# A nanobody against a Rhodospirillales cupin

## The starting design

The starting design is a 122-residue nanobody set against the loops and strands of a cupin from a Rhodospirillales bacterium. All structures and outcomes here are computed predictions, and none has been checked by experiment.

Target sequence: MIGDFNEIDIEGGWETPEGYPPTVGSKILSGGLDEANRTGRCTLLMRYLPGTDDPRVLSHDFFEEVWVLDGEMDWLDADGGIVQHIPKNSYVCRPPHVPHGPFRSKTGCLILVNFYYADEGE

Starting nanobody: QVQLQESGGGLVQPGGSLRLSCSASGSISSIYSVGWYRQALGKQRELVANIFSGGSITYIDSVKGRFTISRDNAKNMVYLQMNSLKPEDTAVYFCNAFKLEGYYSGSGTNYWGQGTQVTVSS

Backbone model:
């Protein structure tokens, strides 16, 4: 992956991340996090199949940047009401410890995700 | 502590139908989704269909329109009606349950049955 352009197969090879609903898949494009030592960075694709319903509210000690490459999702409140509709080309940078979720995706989506620990003002 | 038992597999001709059943027992009150996966010989296990507690349903494209997932919450059963079966549907079919772990923690556990063989051949 690093140093050369690679075609990515978005039709298969998806793996559900630990703790996620089975309709969510991910692929690591580059890097990795070492959460025990609070170091590293990771870039991955995540794919939500149409009808995905992830009720979890997540929080973590690293930065997360997300770009919606295709499709859409909704951010929900505790009662299932839509806080924000998130269409294609939406972007967010979440600093550490910012809660996020629940999310649903009626039509499915493909998102680019960057996780990292920032040492130098990132 | 979630125990899943599949039944209903067998040998069928192309174009035929089968109905798979899965019974769930044990600590089932926090199951958030139930579904069916399949694993063909020499291949990865793949999602076939999933139904979330709120009613949202996901199918993979290759079965859409031919397979129908349903559940009976009173009996703790989930079903997969498989119509217009094709040789490429030949696989071991596994029942899956995604159970939420802890309030607000945002984690879950996937439980699996032992599988039931479906063979589609002329």
């Amino acid at each position: 992956m690093i140093g050369d352009f690679n075609e990515i197969d978005i039709e298969g090879g998806w793996e559900t991340p630990e703790g996620y609903p089975p309709t969510v898949g991910s692929k690591i494009l580059s890097g990795g996090l070492d959460e025990a030592n609070r170091t590293g960075r990771c870039t991955l694709l995540m794919r939500y199949l149409p009808g995905t319903d992830d009720p979890r509210v997540l929080s973590h000690d690293f930065f997360e940047e997300v770009w919606v490459l295709d499709g859409e999702m909704d951010w929900l409140d505790a009662d299932g009401g839509i806080v924000q509709h998130i269409p294609k080309n939406s972007y967010v940078c979440r600093p550490p410890h910012v809660p996020h979720g629940p999310f649903r995706s009626k039509t499915g989506c493909l998102i680019l995700v960057n996780f990292y620990y920032a040492d130098e003002g990132e | 502590q979630v125990q899943l038992q599949e039944s209903g597999g067998g040998l069928v001709q192309p174009g035929g139908s089968l109905r798979l059943s899965c019974s769930a027992s044990g600590s089932i009150s926090s199951i958030y989704s139930v579904g069916w996966y399949r694993q063909a010989l020499g291949k990865q296990r793949e999602l076939v269909a999933n139904i979330f507690s709120g009613g949202s349903i996901t199918y993979i494209d290759s079965v859409k329109g031919r397979f129908t997932i349903s559940r009976d919450n009173a009996k703790n059963m989930v079903y997969l009606q498989m119509n217009s079966l094709k040789p490429e549907d030949t696989a071991v079919y596994f029942c899956n349950a995604f159970k939420l772990e802890g309030y607000y923690s945002g984690s879950g556990t996937n439980y699996w049955g032992q599988g039931t063989q479906v063979t589609v051949s002329s």

Numbering runs sequentially along each chain, not by an antibody scheme. The binder's CDR3 and framework meet the target's loop from Gly19 to Thr23, with CDR3 also reaching the target's Pro55 and Arg56. CDR2 lies against the target's Thr23 and the stretch from Leu49 to Asp53. In CDR1, the binder's Tyr32 hydrogen-bonds to the target's Asp53.

Each mutant is made from and compared with the parent, the best design up to that point.

## CDR2 and CDR3 along the Gly19–Thr23 loop

The first mutation is threonine 58 to glutamine. This CDR2 threonine rests on the target's Thr23 and Leu49 and hydrogen-bonds to the backbone of its Pro50. Upon mutation, the complex is predicted to form far less readily. No reliable pose emerges, perhaps because the longer side chain cannot reproduce threonine's close fit in this orientation.

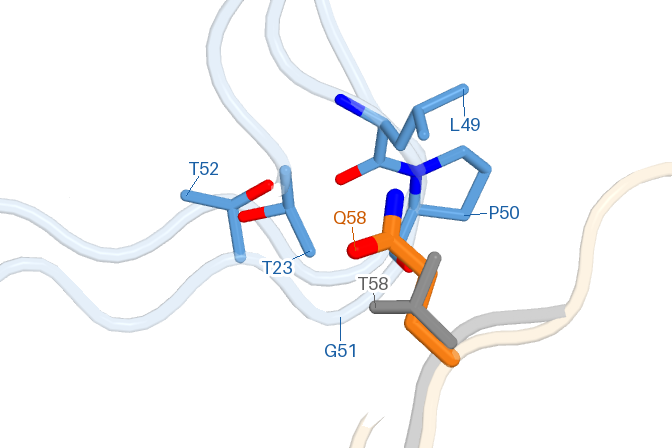
Threonine 58 to glutamine, overlaid on the parent's pose near target Thr23, Leu49 and Pro50, with the old side chain gray, the new one orange and target residues blue. Here and below, any dashes link polar atoms that lie close in one sampled model; the text counts only contacts that most of the models share.

In CDR3, phenylalanine 98 to tyrosine alters a ring that lies against the target's Gly19, Tyr20, Pro21 and Pro22. The computed call is that binding is up. Tyrosine keeps those contacts and adds a hydrogen bond to the target's Gly19 backbone. The hydroxyl probably helps by finding a polar partner at no cost in packing. This mutant becomes the parent.

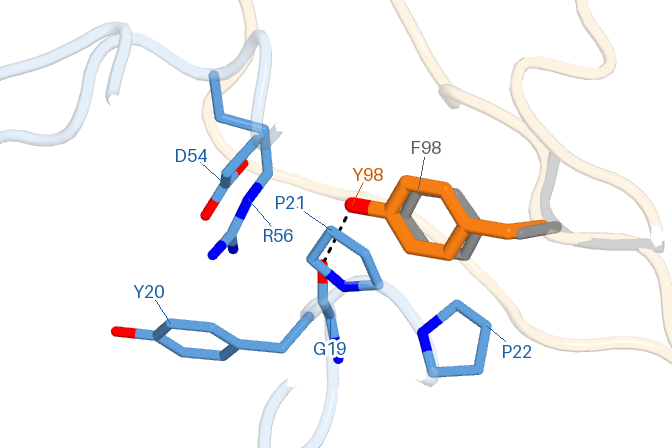
Phenylalanine 98 to tyrosine, with target Gly19 through Pro22.

The next mutant combines threonine 58 to glutamine, tyrosine 103 to glutamate and glycine 108 to proline. The binder's Thr58 makes the contacts above, its Tyr103 has no lasting target contact, and its Gly108 bonds backbone to backbone with the target's Gly19. Relative to the parent, the predicted interaction is much weaker. The placement is uncertain, and the loss cannot be assigned to one mutation.

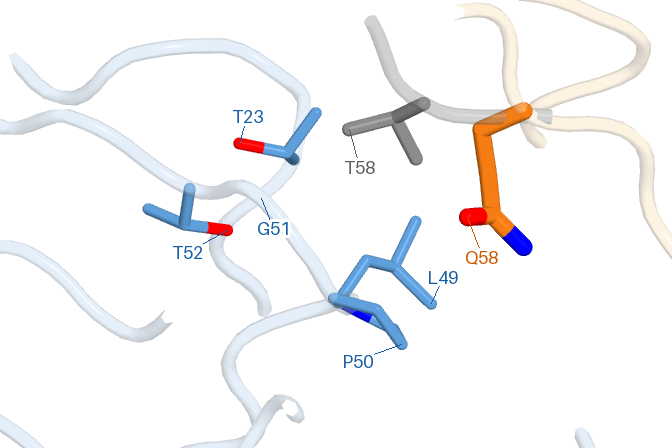
Threonine 58 to glutamine, with target Thr23, Leu49 and Pro50.

Threonine 58 to glutamine and glycine 108 to proline are then paired, changing the residues that bond to the target's Pro50 and Gly19. Predicted binding worsens sharply. Again there is no dependable pose, so the loss does not require the glutamate at binder position 103.

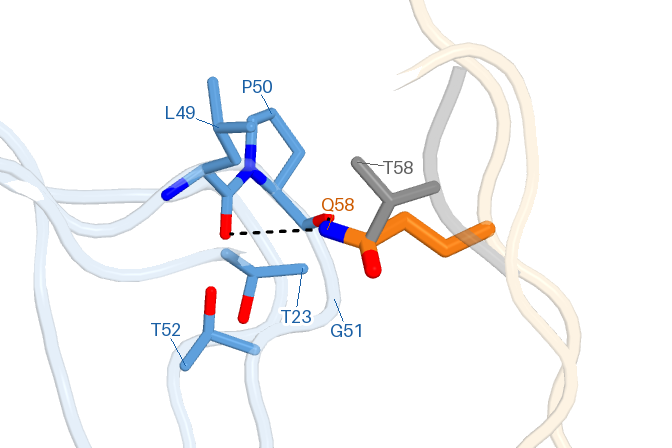
Threonine 58 to glutamine, beside target Leu49 through Thr52.

Glycine 108 to proline alone probes the backbone link to the target's Gly19. The model says it greatly weakens the interface, and finds no settled pose. Proline lacks a backbone NH and restricts the chain's shape, either of which could upset this close approach. The parent still carries only tyrosine 98 as a change.

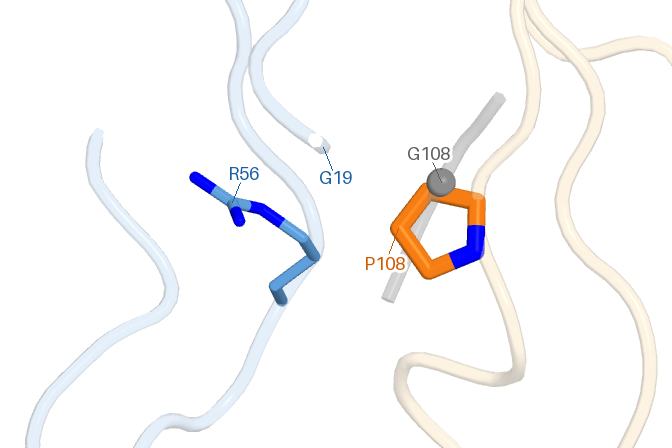
Glycine 108 to proline, with target Gly19 and Arg56.

## CDR2 and the Gly51–Asp53 strand

Serine 56 to arginine, threonine 58 to glutamine and glycine 106 to glutamate come together. In the parent these residues hydrogen-bond to the target's Gly51, Pro50 and Arg56, respectively. With all three changed, the complex is expected to form more readily, and the mutant becomes the parent.

The pose shifts. The binder's Arg56 forms a salt bridge with the target's Asp53, despite lying near the like charge of the target's Arg104. The binder's Gln58 touches the target's Gly51 and bonds to its backbone, while its Glu106 only grazes the target's Arg56 to Leu58.

Elsewhere, the binder's Tyr98 gains the target's Pro55, and its Asn110 and Trp112 settle on the target's Pro22. The binder's Tyr37 loses its hydrogen bond to that proline, and its Asn50 and Phe52 leave the target's Thr23 and Pro21, respectively. The salt bridge is a plausible contributor, but no mutation is isolated. Glutamine 58, unfavorable on its own earlier, seems to depend on its neighbors and the new pose.

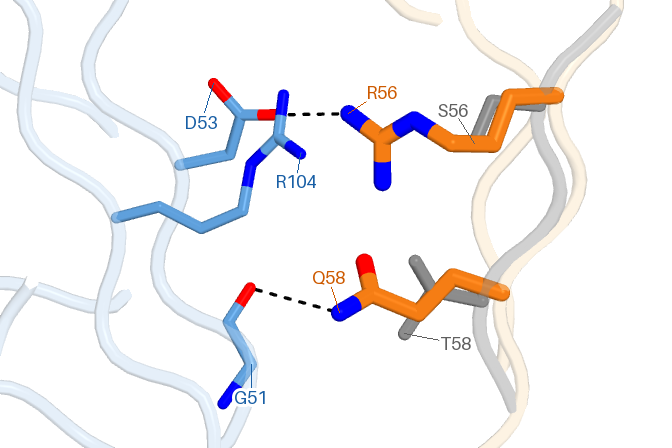
Serine 56 to arginine and threonine 58 to glutamine, with the old binder overlaid on the new pose near target Gly51, Asp53 and Arg104.

## CDR3 and its neighbors at Gly19–Pro22

Glycine 108 to threonine changes a residue that now only brushes the target's Gly19 and Arg56. The prediction is that binding is far down. Yet threonine presses against both and hydrogen-bonds to the Gly19 backbone, so the contacts do not explain the loss. The loop may need a backbone shape that glycine adopts most easily.

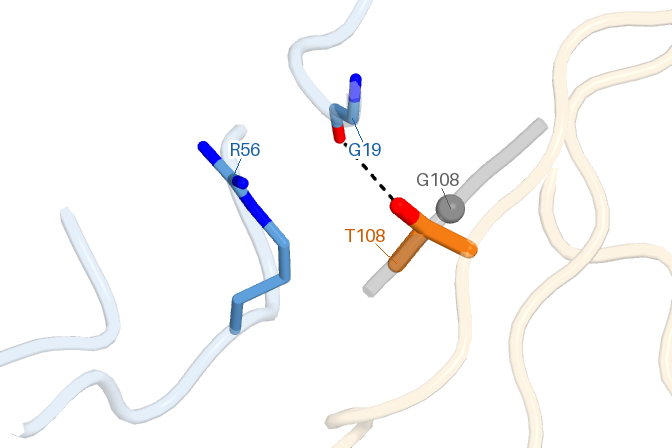
Glycine 108 to threonine, with target Gly19 and Arg56.

Asparagine 110 to aspartate replaces a residue that bonds to the target's Tyr20 backbone and rests on its Pro22. Against the parent, the modelled interaction is much weaker, with no trustworthy pose. Aspartate is similar in size, but its charged side chain cannot donate a hydrogen bond, as the amide may do to the backbone carbonyl.

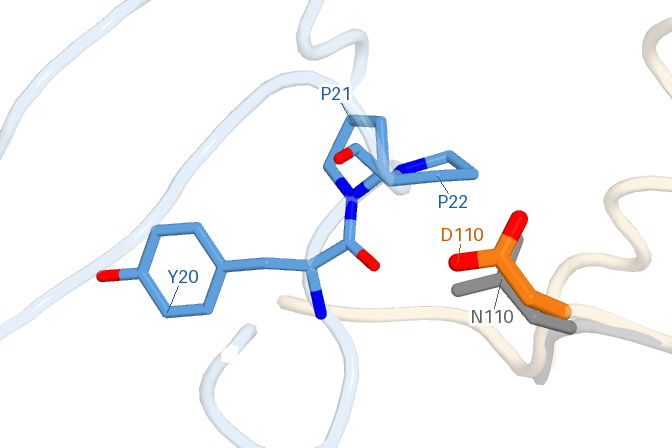
Asparagine 110 to aspartate, overlaid on the parent's pose near target Tyr20, Pro21 and Pro22.

Asparagine 110 to histidine puts a ring at the same contact with the target's Tyr20 and Pro22. Computed binding worsens greatly, and the placement is unresolved. Histidine can donate a hydrogen bond, so the site probably needs asparagine's size and geometry as well.

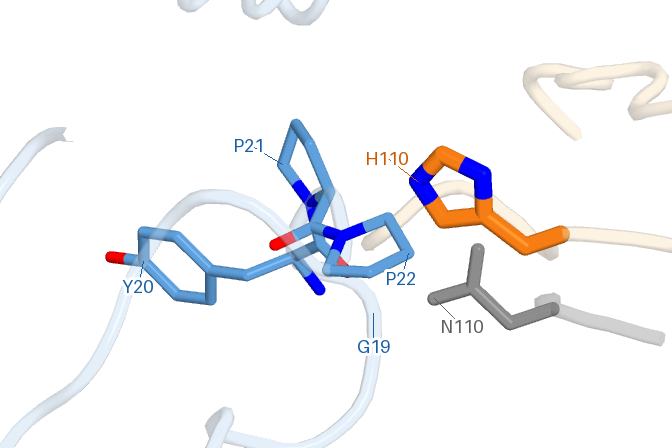
Asparagine 110 to histidine, with target Gly19 through Pro22.

Another mutant carries glutamine 58 to leucine, serine 107 to glutamine and glycine 108 to serine. The old glutamine bonds to the target's Gly51, while the other two residues skim its Gly19 and Arg56. The model says the set severely weakens the interface, leaving no clear pose. Leucine cannot make the side-chain hydrogen bond, and the glycine is again replaced, but these possible causes are not separated.

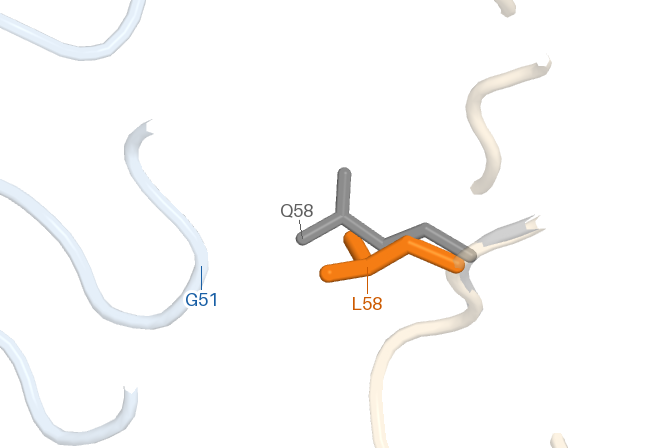
Glutamine 58 to leucine, overlaid on the parent's pose beside target Gly51.

Tyrosine 32 to aspartate, tyrosine 98 to phenylalanine and asparagine 110 to arginine follow. The binder's Tyr32 contacts the target's Asp53 and Pro55, its Tyr98 bonds to the target's Gly19, and its Asn110 bonds to the target's Tyr20. Upon these mutations, the complex is predicted to form much less readily. No credible pose remains. Each change threatens a hydrogen bond, and the new aspartate may also repel the target's Asp53.

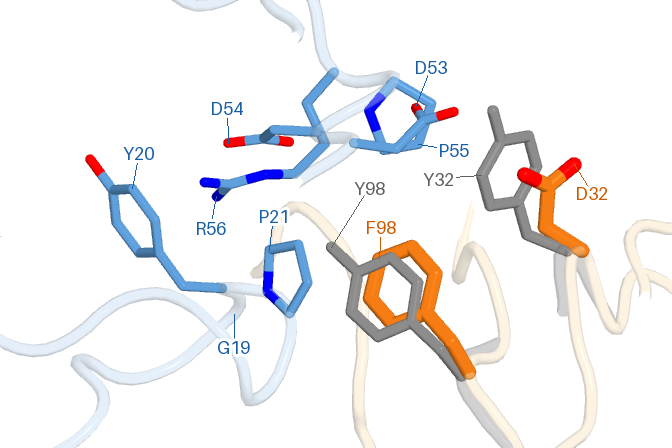
Tyrosine 98 to phenylalanine and tyrosine 32 to aspartate, overlaid on the parent's pose near target Gly19, Tyr20, Asp53 and Pro55.

## CDR3 and the Pro55–Leu58 loop

Tyrosine 98 to phenylalanine and glutamate 106 to glycine restore two starting residues. The tyrosine bonds to the target's Gly19 and lies on its Tyr20, Pro21 and Pro55, while the glutamate lightly touches its Arg56 to Leu58. The computed call is that binding is sharply down. Phenylalanine keeps the packing but loses the hydrogen bond, and glycine makes the same faint contacts as glutamate. This fits a useful role for the hydroxyl, though a more flexible loop could also contribute.

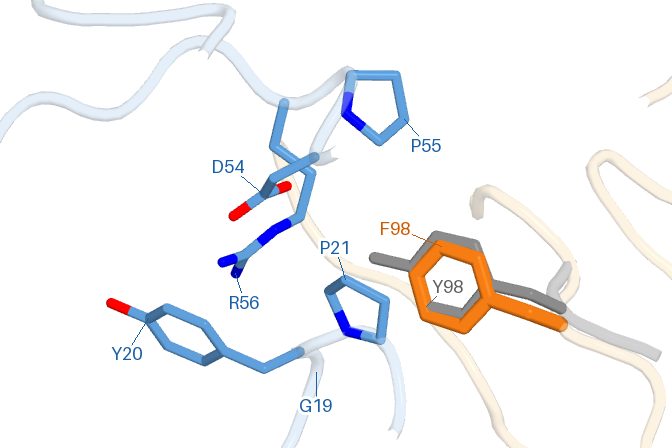
Tyrosine 98 to phenylalanine, with target Gly19, Tyr20, Pro21 and Pro55.

Leucine 100 to valine and serine 105 to arginine change a residue resting on the target's Pro55 and one that just reaches its Arg56 and Val57. Relative to the parent, the predicted interaction is stronger, and both mutations carry forward. Valine makes only light contact with the target's Pro55 and Arg56, while the binder's Arg105 bonds backbone to backbone with the target's Val57. The binder's Gln44 also gains a bond to the target's Trp14 backbone. As neither new bond uses a mutated side chain, the pair may act by reseating the loop.

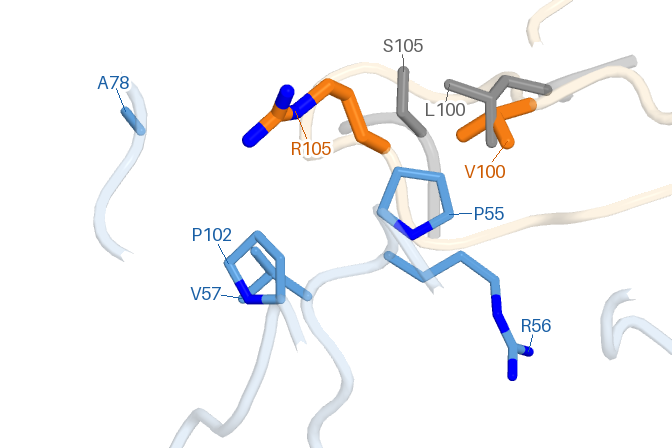
Leucine 100 to valine and serine 105 to arginine, with target Pro55, Arg56 and Val57.

Glutamate 101 to lysine, glycine 108 to proline and threonine 109 to serine are tested together. Of the old residues, only the glycine keeps even light contact, with the target's Gly19 and Arg56. Predicted binding worsens markedly. The lysine finds no steady partner, the proline grazes the target's Glu18, and the serine bonds to its Gly19 backbone. Meanwhile the binder's Tyr98 and Arg105 lose their bonds to the target's Arg56 and Val57, respectively. Given its earlier showing, proline is the likeliest cause.

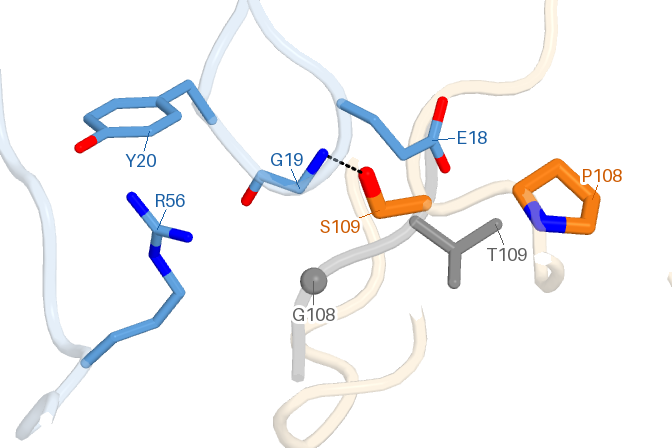
Glycine 108 to proline and threonine 109 to serine, with target Glu18, Gly19 and Arg56.

Glycine 108 to tyrosine places a large ring at that same light contact with the target's Gly19 and Arg56. The model says it greatly weakens the interface, and gives no firm pose. Like the other replacements here, it may deny the loop the room or backbone freedom that glycine allows.

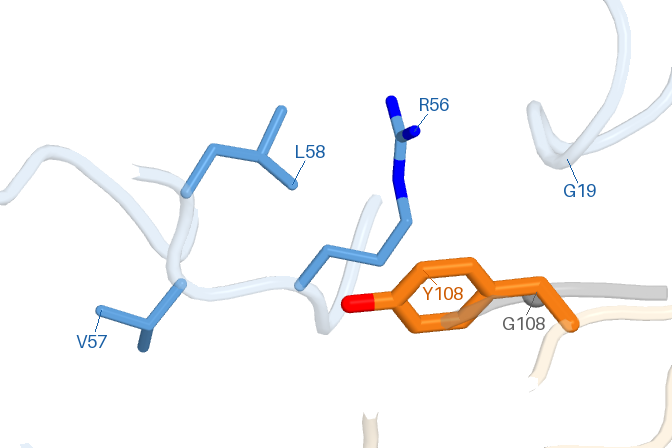
Glycine 108 to tyrosine, with target Gly19, Arg56, Val57 and Leu58.

## What this target wants

The best design carries Arg56, Gln58, Tyr98, Val100, Arg105 and Glu106. Its interface is confidently modelled, and its predicted binding is far better than the starting design's.

Final nanobody: QVQLQESGGGLVQPGGSLRLSCSASGSISSIYSVGWYRQALGKQRELVANIFSGGRIQYIDSVKGRFTISRDNAKNMVYLQMNSLKPEDTAVYFCNAYKVEGYYRESGTNYWGQGTQVTVSS

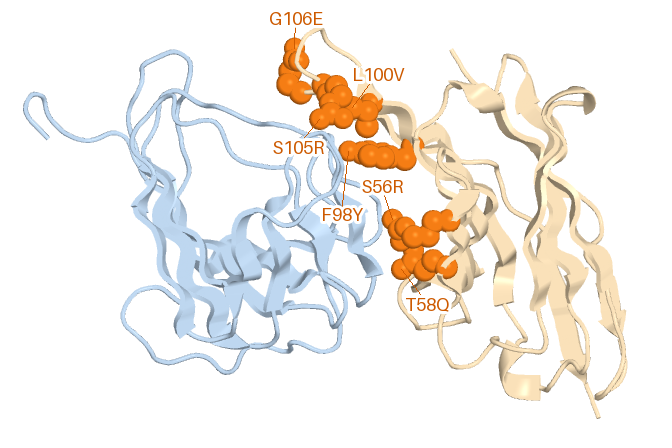
The whole final complex, with the target pale blue, the binder pale orange and side chains that differ from the start as orange spheres.

The predictions favor aromatic packing on the target's prolines, combined with hydrogen bonds to its exposed backbone. At binder position 98, tyrosine supplies both, covering the target's Tyr20, Pro21 and Pro55 while bonding to its Gly19 and Arg56. Position 110 favors asparagine's small, neutral amide beside the target's Tyr20. The binder's Tyr37 and Trp112 rest on the target's Pro22, and its Gln44 bonds to the backbone of the target's Gly13 and Trp14.

At the target's Asp53, the favored design offers a hydrogen bond from binder Tyr32, packing from Phe52 and a positive charge from Arg56. The binder's Arg56, Gln58 and Glu106 are supported as a set, and its Val100 and Arg105 as a pair.

The predictions argue against glutamine 58 alone in the starting pose, aspartate or histidine at binder position 110, and giving up the hydroxyl at 98. Most consistently, they favor keeping the binder's Gly108: every mutant that replaces it fares far worse, even when it adds contacts.